# Refining a minibinder against a Halobacteriovorax marinus peptidase-domain protein

The target is a peptidase S24/S26A/S26B/S26C domain-containing protein from Halobacteriovorax marinus. Its binding site combines a helix, bearing both nonpolar and charged side chains, with neighboring strands and loops.

Target sequence: MNIQNNEIDLGMAKKLLSSKGEFEINILSNSMSPLFKKGDRLKIIEVKEDLKRYDIIVFLRDGKFVVHYIWRINGVSKKSFITRSLENPHEDELPVQKSEVLGILKDVQLSMSKKIYLSLRYGI

Starting minibinder, 67 residues: MSETAELRVFRRYLRAFVEGGEDAARAIMADPENRAIMVNGLADHSPREVVARGSDRYDRFFRLRAV

Here is the predicted structure of the unmutated complex.
């Protein structure tokens, strides 16, 4: 049982988001530190356009919502998204399917300088 | 986290909306007991408006947590 997801599932979360336009998520880890940290409250919005590299998405994995950024996009017709956190030197192991994505952060983005740093450090 | 009768009806409404669309959601509010529990005209709005207003009213109970 994961305390962070006791109240609603992905389908309910998507319906709430589409009905409100945005809603708040509470961050429980430092995986995206220093961009945001445990205890921060962030707003998310629906994915309205094609997802792209460096978008910071909220997705469901193993009963938990995870907030990581898109590092690579695989596929043509059925795309999957390889994500990374800022703390982990390795890519997340399991690709994210679009159906697993709840939304995208509203007012938090990787800066251009951070994107350049990440590209130089991890390739492409 | 304690739950009011109103929150319980709202959660059922939202689940119905997800699984059965507007018709299923409206059926929740067709029940006189549910309507009596949902206060001050919320039951008279469209499903989308009910969900939007209800989620604002019970925001702290529907706030997501993520790692």
């Amino acid at each position: 049982m994961n305390i962070q997801n006791n109240e609603i599932d992905l389908g309910m979360a998507k319906k709430l988001l589409s009905s409100k336009g945005e809603f708040e998520i509470n961050i429980l880890s430092n995986s995206m530190s220093p961009l945001f940290k445990k205890g921060d409250r962030l707003k998310i919005i629906e994915v309205k356009e094609d997802l792209k590299r460096y978008d910071i998405i909220v997705f469901l994995r193993d009963g938990k919502f995870v907030v990581h950024y898109i590092w690579r996009i695989n596929g043509v017709s059925k795309k999957s998204f390889i994500t990374r956190s800022l703390e982990n030197p390795h890519e997340d192991e399991l690709p994210v399917q679009k159906s697993e994505v709840l939304g995208i952060l509203k007012d938090v983005q990787l800066s251009m300088s951070k994107k350049i740093y990440l590209s130089l450090r991890y390739g492409i | 986290m304690s739950e009011t009768a109103e929150l319980r009806v709202f959660r059922r409404y939202l689940r119905a909306f997800v699984e059965g669309g507007e018709d299923a959601a409206r059926a929740i509010m067709a029940d006189p007991e549910n309507r009596a529990i949902m206060v001050n005209g919320l039951a008279d709005h469209s499903p989308r408006e009910v969900v939007a207003r209800g989620s604002d009213r019970y925001d702290r109970f529907f706030r997501l947590r993520a790692v």

The binder sets its first and fourth helices against the target's helix, while its terminal strand pairs with the target's backbone. Each step makes replacements in the best binder so far, called the parent. All structures and changes in binding here come from computation, not measurement.

## Step 1

Taken on its own, alanine 52 to isoleucine is predicted to disfavor binding. The alanine rests against target Ser19, and the variant cannot be placed reliably. A branched side chain may be too bulky here.

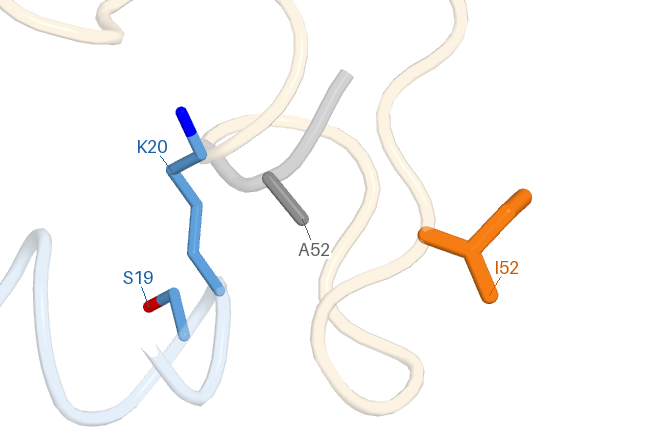
Alanine 52 to isoleucine on the parent's pose, with the old side chain gray, the new one orange, and target Ser19 and Lys20 blue. Throughout, dashed lines are the polar contacts of just the one model drawn; the text follows the consensus of the predictions, so the two can differ.

## Step 2

Change leucine 64 to isoleucine, and the modelled binder engages the target more readily. Both residues nestle among target Ile8, Phe23, Ile25 and Phe65 and hydrogen-bond, backbone to backbone, with Asn26. These unchanged contacts do not explain the gain, though isoleucine's preference for strands might. This variant becomes the parent.

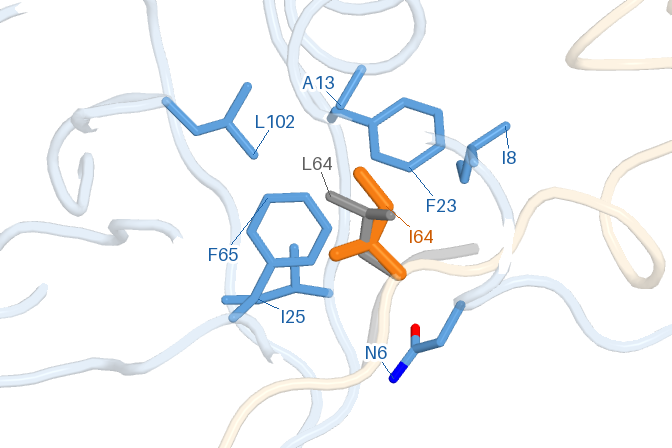
Leucine 64 to isoleucine among target Ile8, Phe23, Ile25 and Phe65.

## Step 3

The interaction made with arginine 48 to lysine and serine 55 to valine loses predicted strength against the parent. Val55 reaches target Leu16 and Phe23, but Lys48 lacks arginine's hydrogen bond to the target's Ser18 backbone. Packing elsewhere on target Gly11, Lys15 and Ser19 also thins, suggesting that the helices shift.

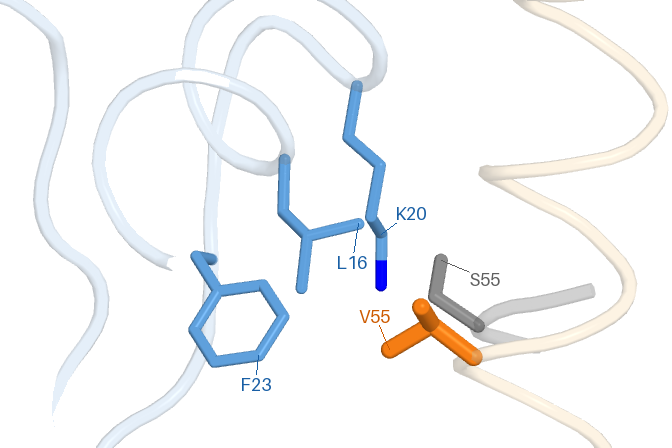
Serine 55 to valine beside target Leu16, Lys20 and Phe23.

## Step 4

With phenylalanine 61 to proline, the binder is predicted to hold far less tightly. Phe61 only grazes target Met1, so that contact hardly explains why the variant's placement becomes uncertain. Proline may distort the loop leading into the binder's strand.

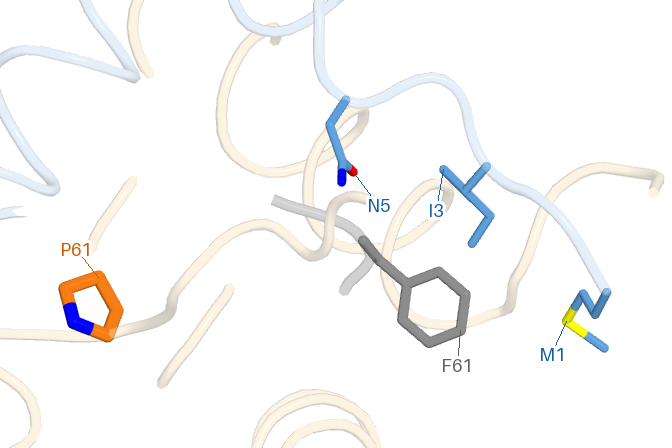
Phenylalanine 61 to proline on the parent's pose, near target Met1, Ile3 and Asn5.

## Step 5

For the complex, valine 18 to alanine with aspartate 44 to glutamate greatly reduces computed affinity. Val18 sits against target Gly11, Met12 and Lys15, whereas Asp44 makes no lasting contact. The variant has no dependable bound structure; lost valine packing is a plausible cause, but the pair cannot establish it.

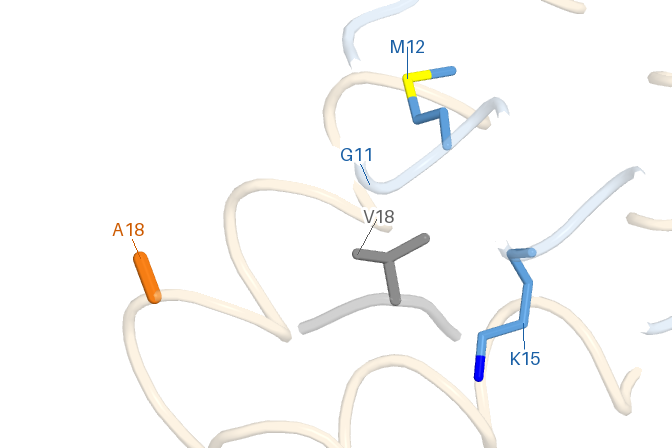
Valine 18 to alanine on the parent's pose, beside target Gly11, Met12 and Lys15.

## Step 6

Taken together, arginine 60 to histidine and arginine 65 to lysine are predicted to strongly disfavor binding. Arg60 has no regular target partner, while Arg65 lies against target Leu28 and hydrogen-bonds to the Asn6 backbone. Lysine may not reproduce that reach, but the variant's arrangement is uncertain and either replacement could be responsible.

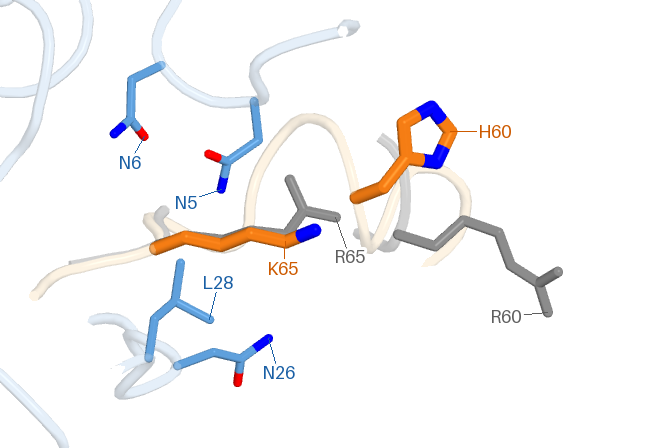
Arginine 60 to histidine and arginine 65 to lysine, with target Asn6, Asn26 and Leu28.

## Step 7

Change only valine 18 to alanine, and the modelled binder engages much less readily. No convincing complex emerges, so this replacement would suffice to explain step 5. This parent seems to need valine's bulk against target Gly11, Met12 and Lys15.

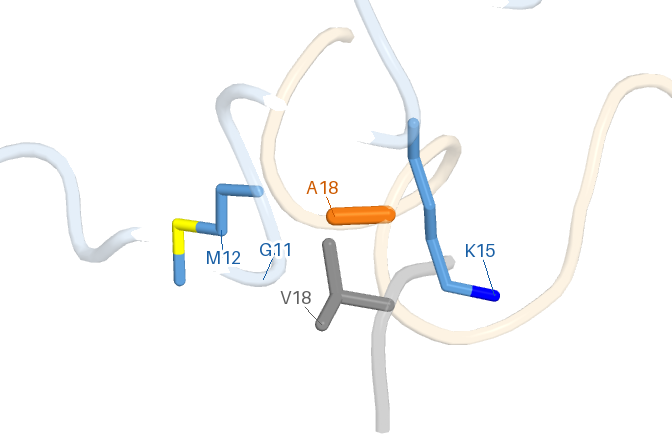
Valine 18 to alanine facing target Gly11, Met12 and Lys15.

## Step 8

The interaction made with leucine 14 to methionine and valine 18 to arginine falls far below the parent's in predicted strength. The original residues together cover target Gly11, Met12, Lys15 and Leu16; the variant cannot be positioned with confidence. Arginine may crowd this patch or repel target Lys15, though methionine's share is unknown.

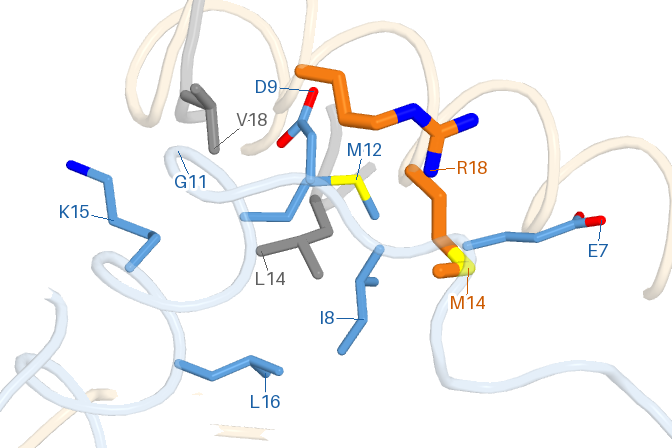
Leucine 14 to methionine and valine 18 to arginine on the parent's pose, near target Gly11, Met12, Lys15 and Leu16.

## Step 9

With phenylalanine 62 to tryptophan, the binder is expected to hold less tightly. Both rings lie against target Ile8 and Leu16, so the contacts leave the loss unexplained. The larger ring may fit less comfortably.

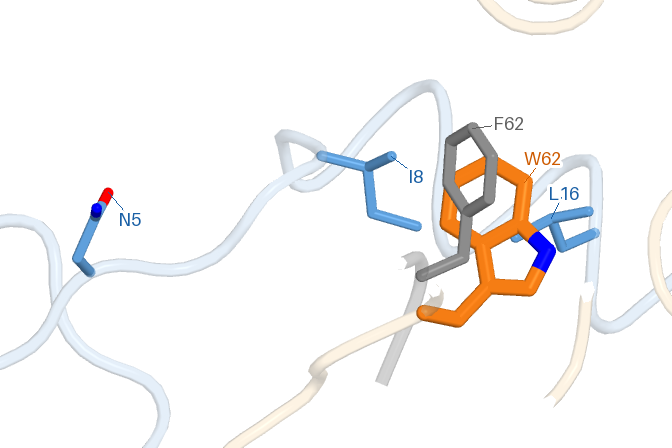
Phenylalanine 62 to tryptophan beside target Asn5, Ile8 and Leu16.

## Step 10

For the complex, valine 39 to proline with serine 46 to proline enhances computed affinity. Neither loop position consistently touches the target, before or after. Proline restricts the backbone, so one or both may steady the binder's shape. Both are carried forward.

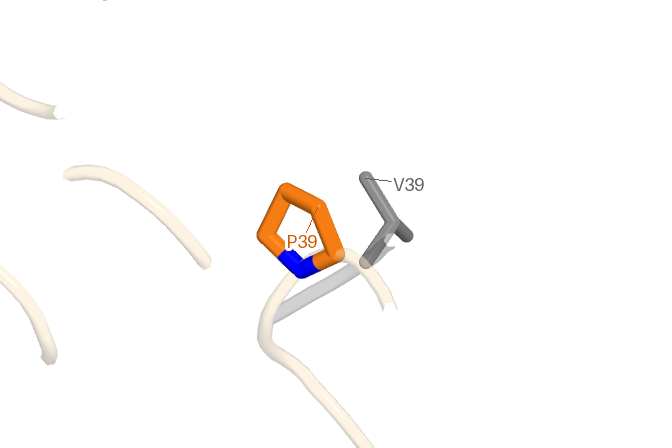
Valine 39 to proline, with no target residue close enough to draw.

## Step 11

Taken together, arginine 11 to serine and phenylalanine 17 to aspartate are predicted to disfavor binding. Asp17 keeps contact with target Lys15 and adds a salt bridge to it, but Ser11 gives up the bridge to target Glu7. Binder Val51 also leaves target Leu16, and new contacts elsewhere apparently fail to compensate.

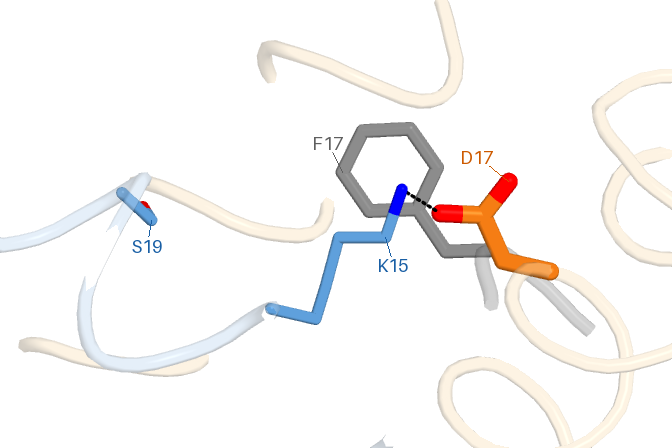
Phenylalanine 17 to aspartate near target Lys15 and Ser19.

## Step 12

The interaction made with arginine 48 to lysine and serine 55 to valine loses predicted strength against the current parent too. Lys48 settles on target Ser19, and Val55 on target Leu16, Lys20 and Phe23, where the old residues made only glancing contact. More packing does not guarantee a better outcome.

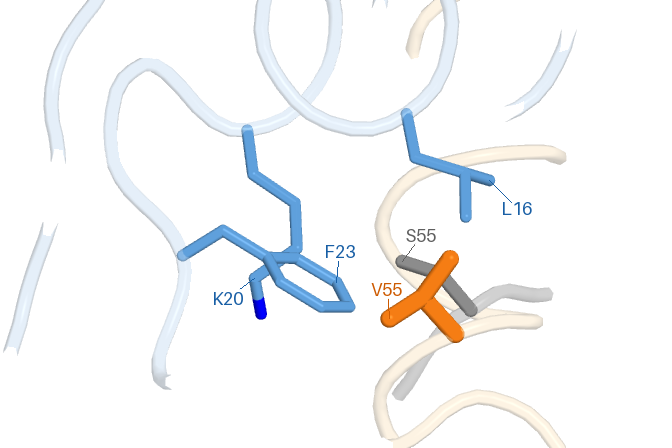
Serine 55 to valine with target Leu16, Lys20 and Phe23.

## Step 13

With arginine 48 to lysine and glycine 54 to methionine, the binder is predicted to hold far more tightly. Lys48 rests on target Ser19, which arginine only brushed. Binder Ser55 gains a hydrogen bond to target Lys20 and binder Ile64 reaches target Ala13, although the salt bridge to target Glu7 disappears. Position 54 still makes no lasting contact, but methionine may stabilize a helix that glycine left flexible. Neither replacement is isolated, and both join the parent.

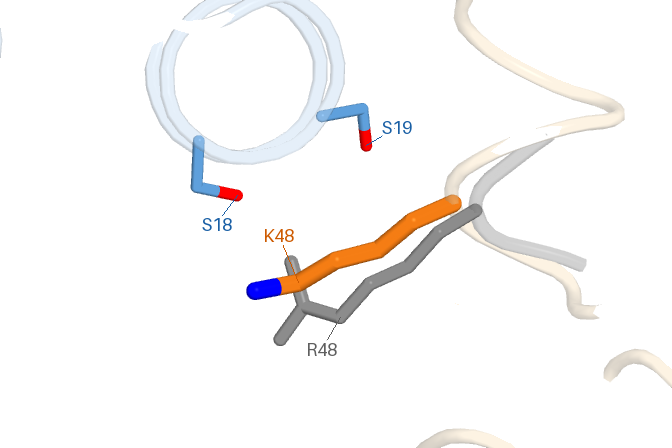
Arginine 48 to lysine beside target Ser18 and Ser19.

## Step 14

For the complex, valine 51 to tyrosine with arginine 65 to tryptophan sharply reduces computed affinity. Val51 fits against target Leu16 and Ser19, and Arg65 against target Leu28. Either large ring might obstruct that fit, but the variant yields no trustworthy structure to check.

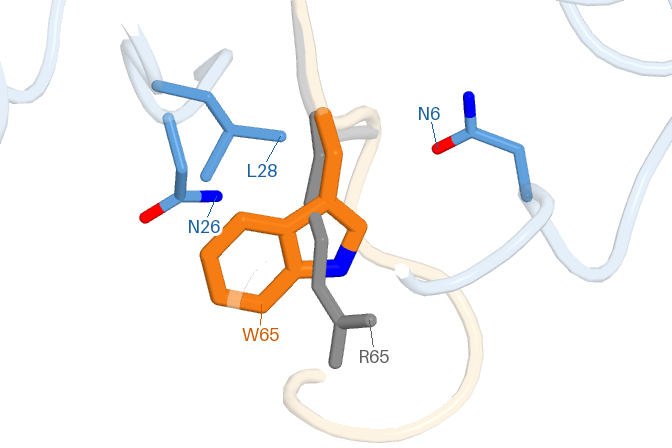
Arginine 65 to tryptophan near target Asn6, Asn26 and Leu28.

## Step 15

Taken together, valine 18 to alanine and histidine 45 to leucine are predicted to be roughly neutral for binding. Ala18 still touches target Gly11 and Met12, but it and binder Leu14 lose target Lys15. Position 45 has no stable contact either way. Unlike in step 7, alanine is tolerated, perhaps thanks to the newer parent or to Leu45. The parent is retained.

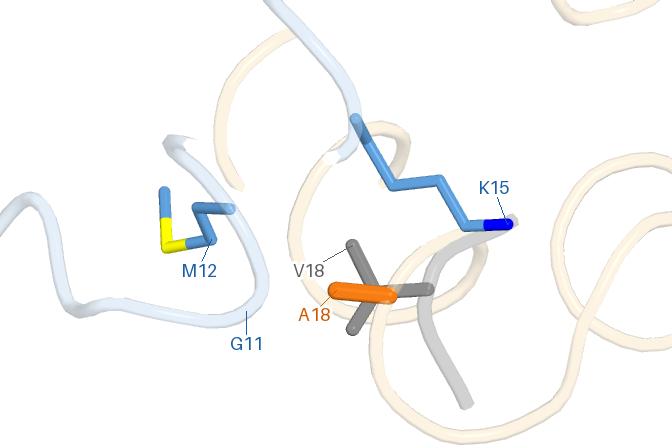
Valine 18 to alanine beside target Gly11, Met12 and Lys15.

## Step 16

Change valine 18 to alanine and phenylalanine 61 to proline, and the modelled binder engages less readily. Positions 14 and 18 again lose target Lys15, and binder Glu19 approaches the like-charged target Asp9. Pro61, like phenylalanine, only skims the target. A strained loop would fit step 4, but the two effects are not separated.

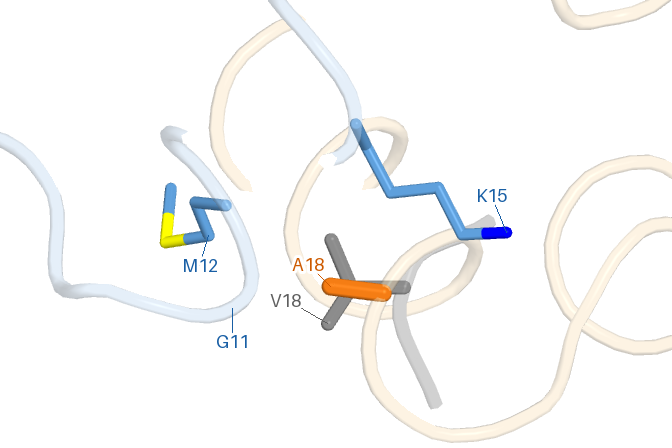
Valine 18 to alanine with target Gly11, Met12 and Lys15.

## Step 17

The interaction made with leucine 14 to valine and phenylalanine 17 to tryptophan loses much predicted strength against the parent. Trp17 keeps phenylalanine's contact with target Lys15, but Val14 holds only target Met12, losing Lys15 and Leu16. The hydrogen bond to target Lys20 and contact with Ala13 also vanish. Valine may be too short, though tryptophan could contribute.

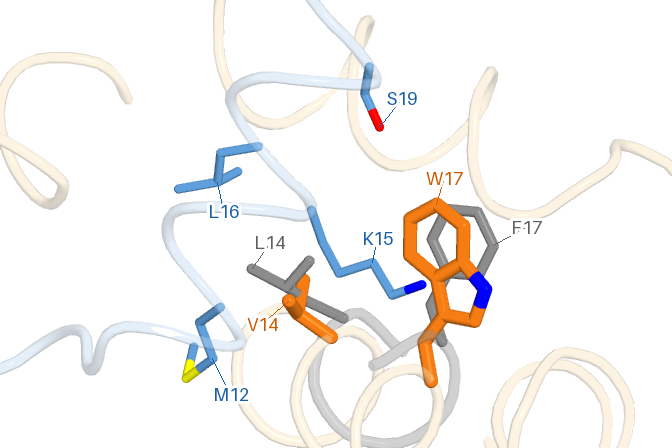
Leucine 14 to valine and phenylalanine 17 to tryptophan, near target Met12, Lys15, Leu16 and Ser19.

## What this target wants

The best design comes from step 13. It carries Pro39, Pro46, Lys48, Met54 and Ile64, has a confidently modelled interface, and is predicted to bind far better than the start.

Final sequence: MSETAELRVFRRYLRAFVEGGEDAARAIMADPENRAIMPNGLADHPPKEVVARMSDRYDRFFRIRAV

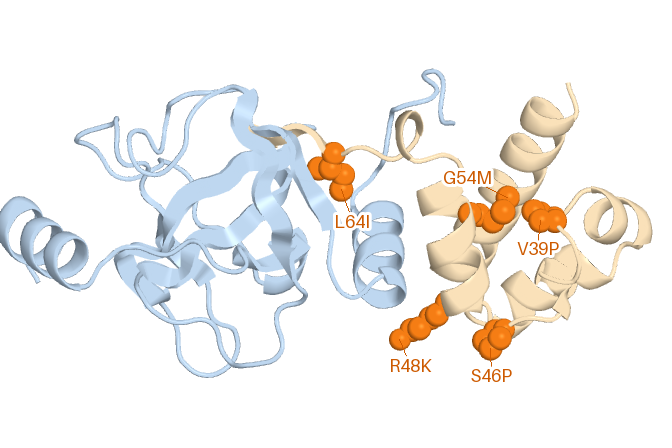
The final complex, with the target pale blue, the binder pale orange, and side chains that differ from the start as orange spheres.

The predictions favor medium-sized nonpolar side chains along the target's helix: binder Leu14, Val18 and Val51 cover the face around target Met12, Lys15 and Leu16, helped by Phe17 and Phe62. Polar partners border this patch, with binder Arg15 meeting target Asp9, and binder Ser55 and Asp56 meeting target Lys20. On the binder's strand, positions 64, 66 and 67 supply backbone hydrogen bonds, Arg65 lies against target Leu28, and isoleucine is preferred to leucine at 64.

They also favor the loop prolines as a pair, and Lys48 together with Met54, possibly because a steadier fold presents the interface better. They argue against proline at 61, extra bulk at 52 or 62 and, at least in some backgrounds, alanine at 18. Valine at 14 or 55, arginine at 18 and large rings at 51 or 65 are suspect too, although each is tested only alongside another replacement.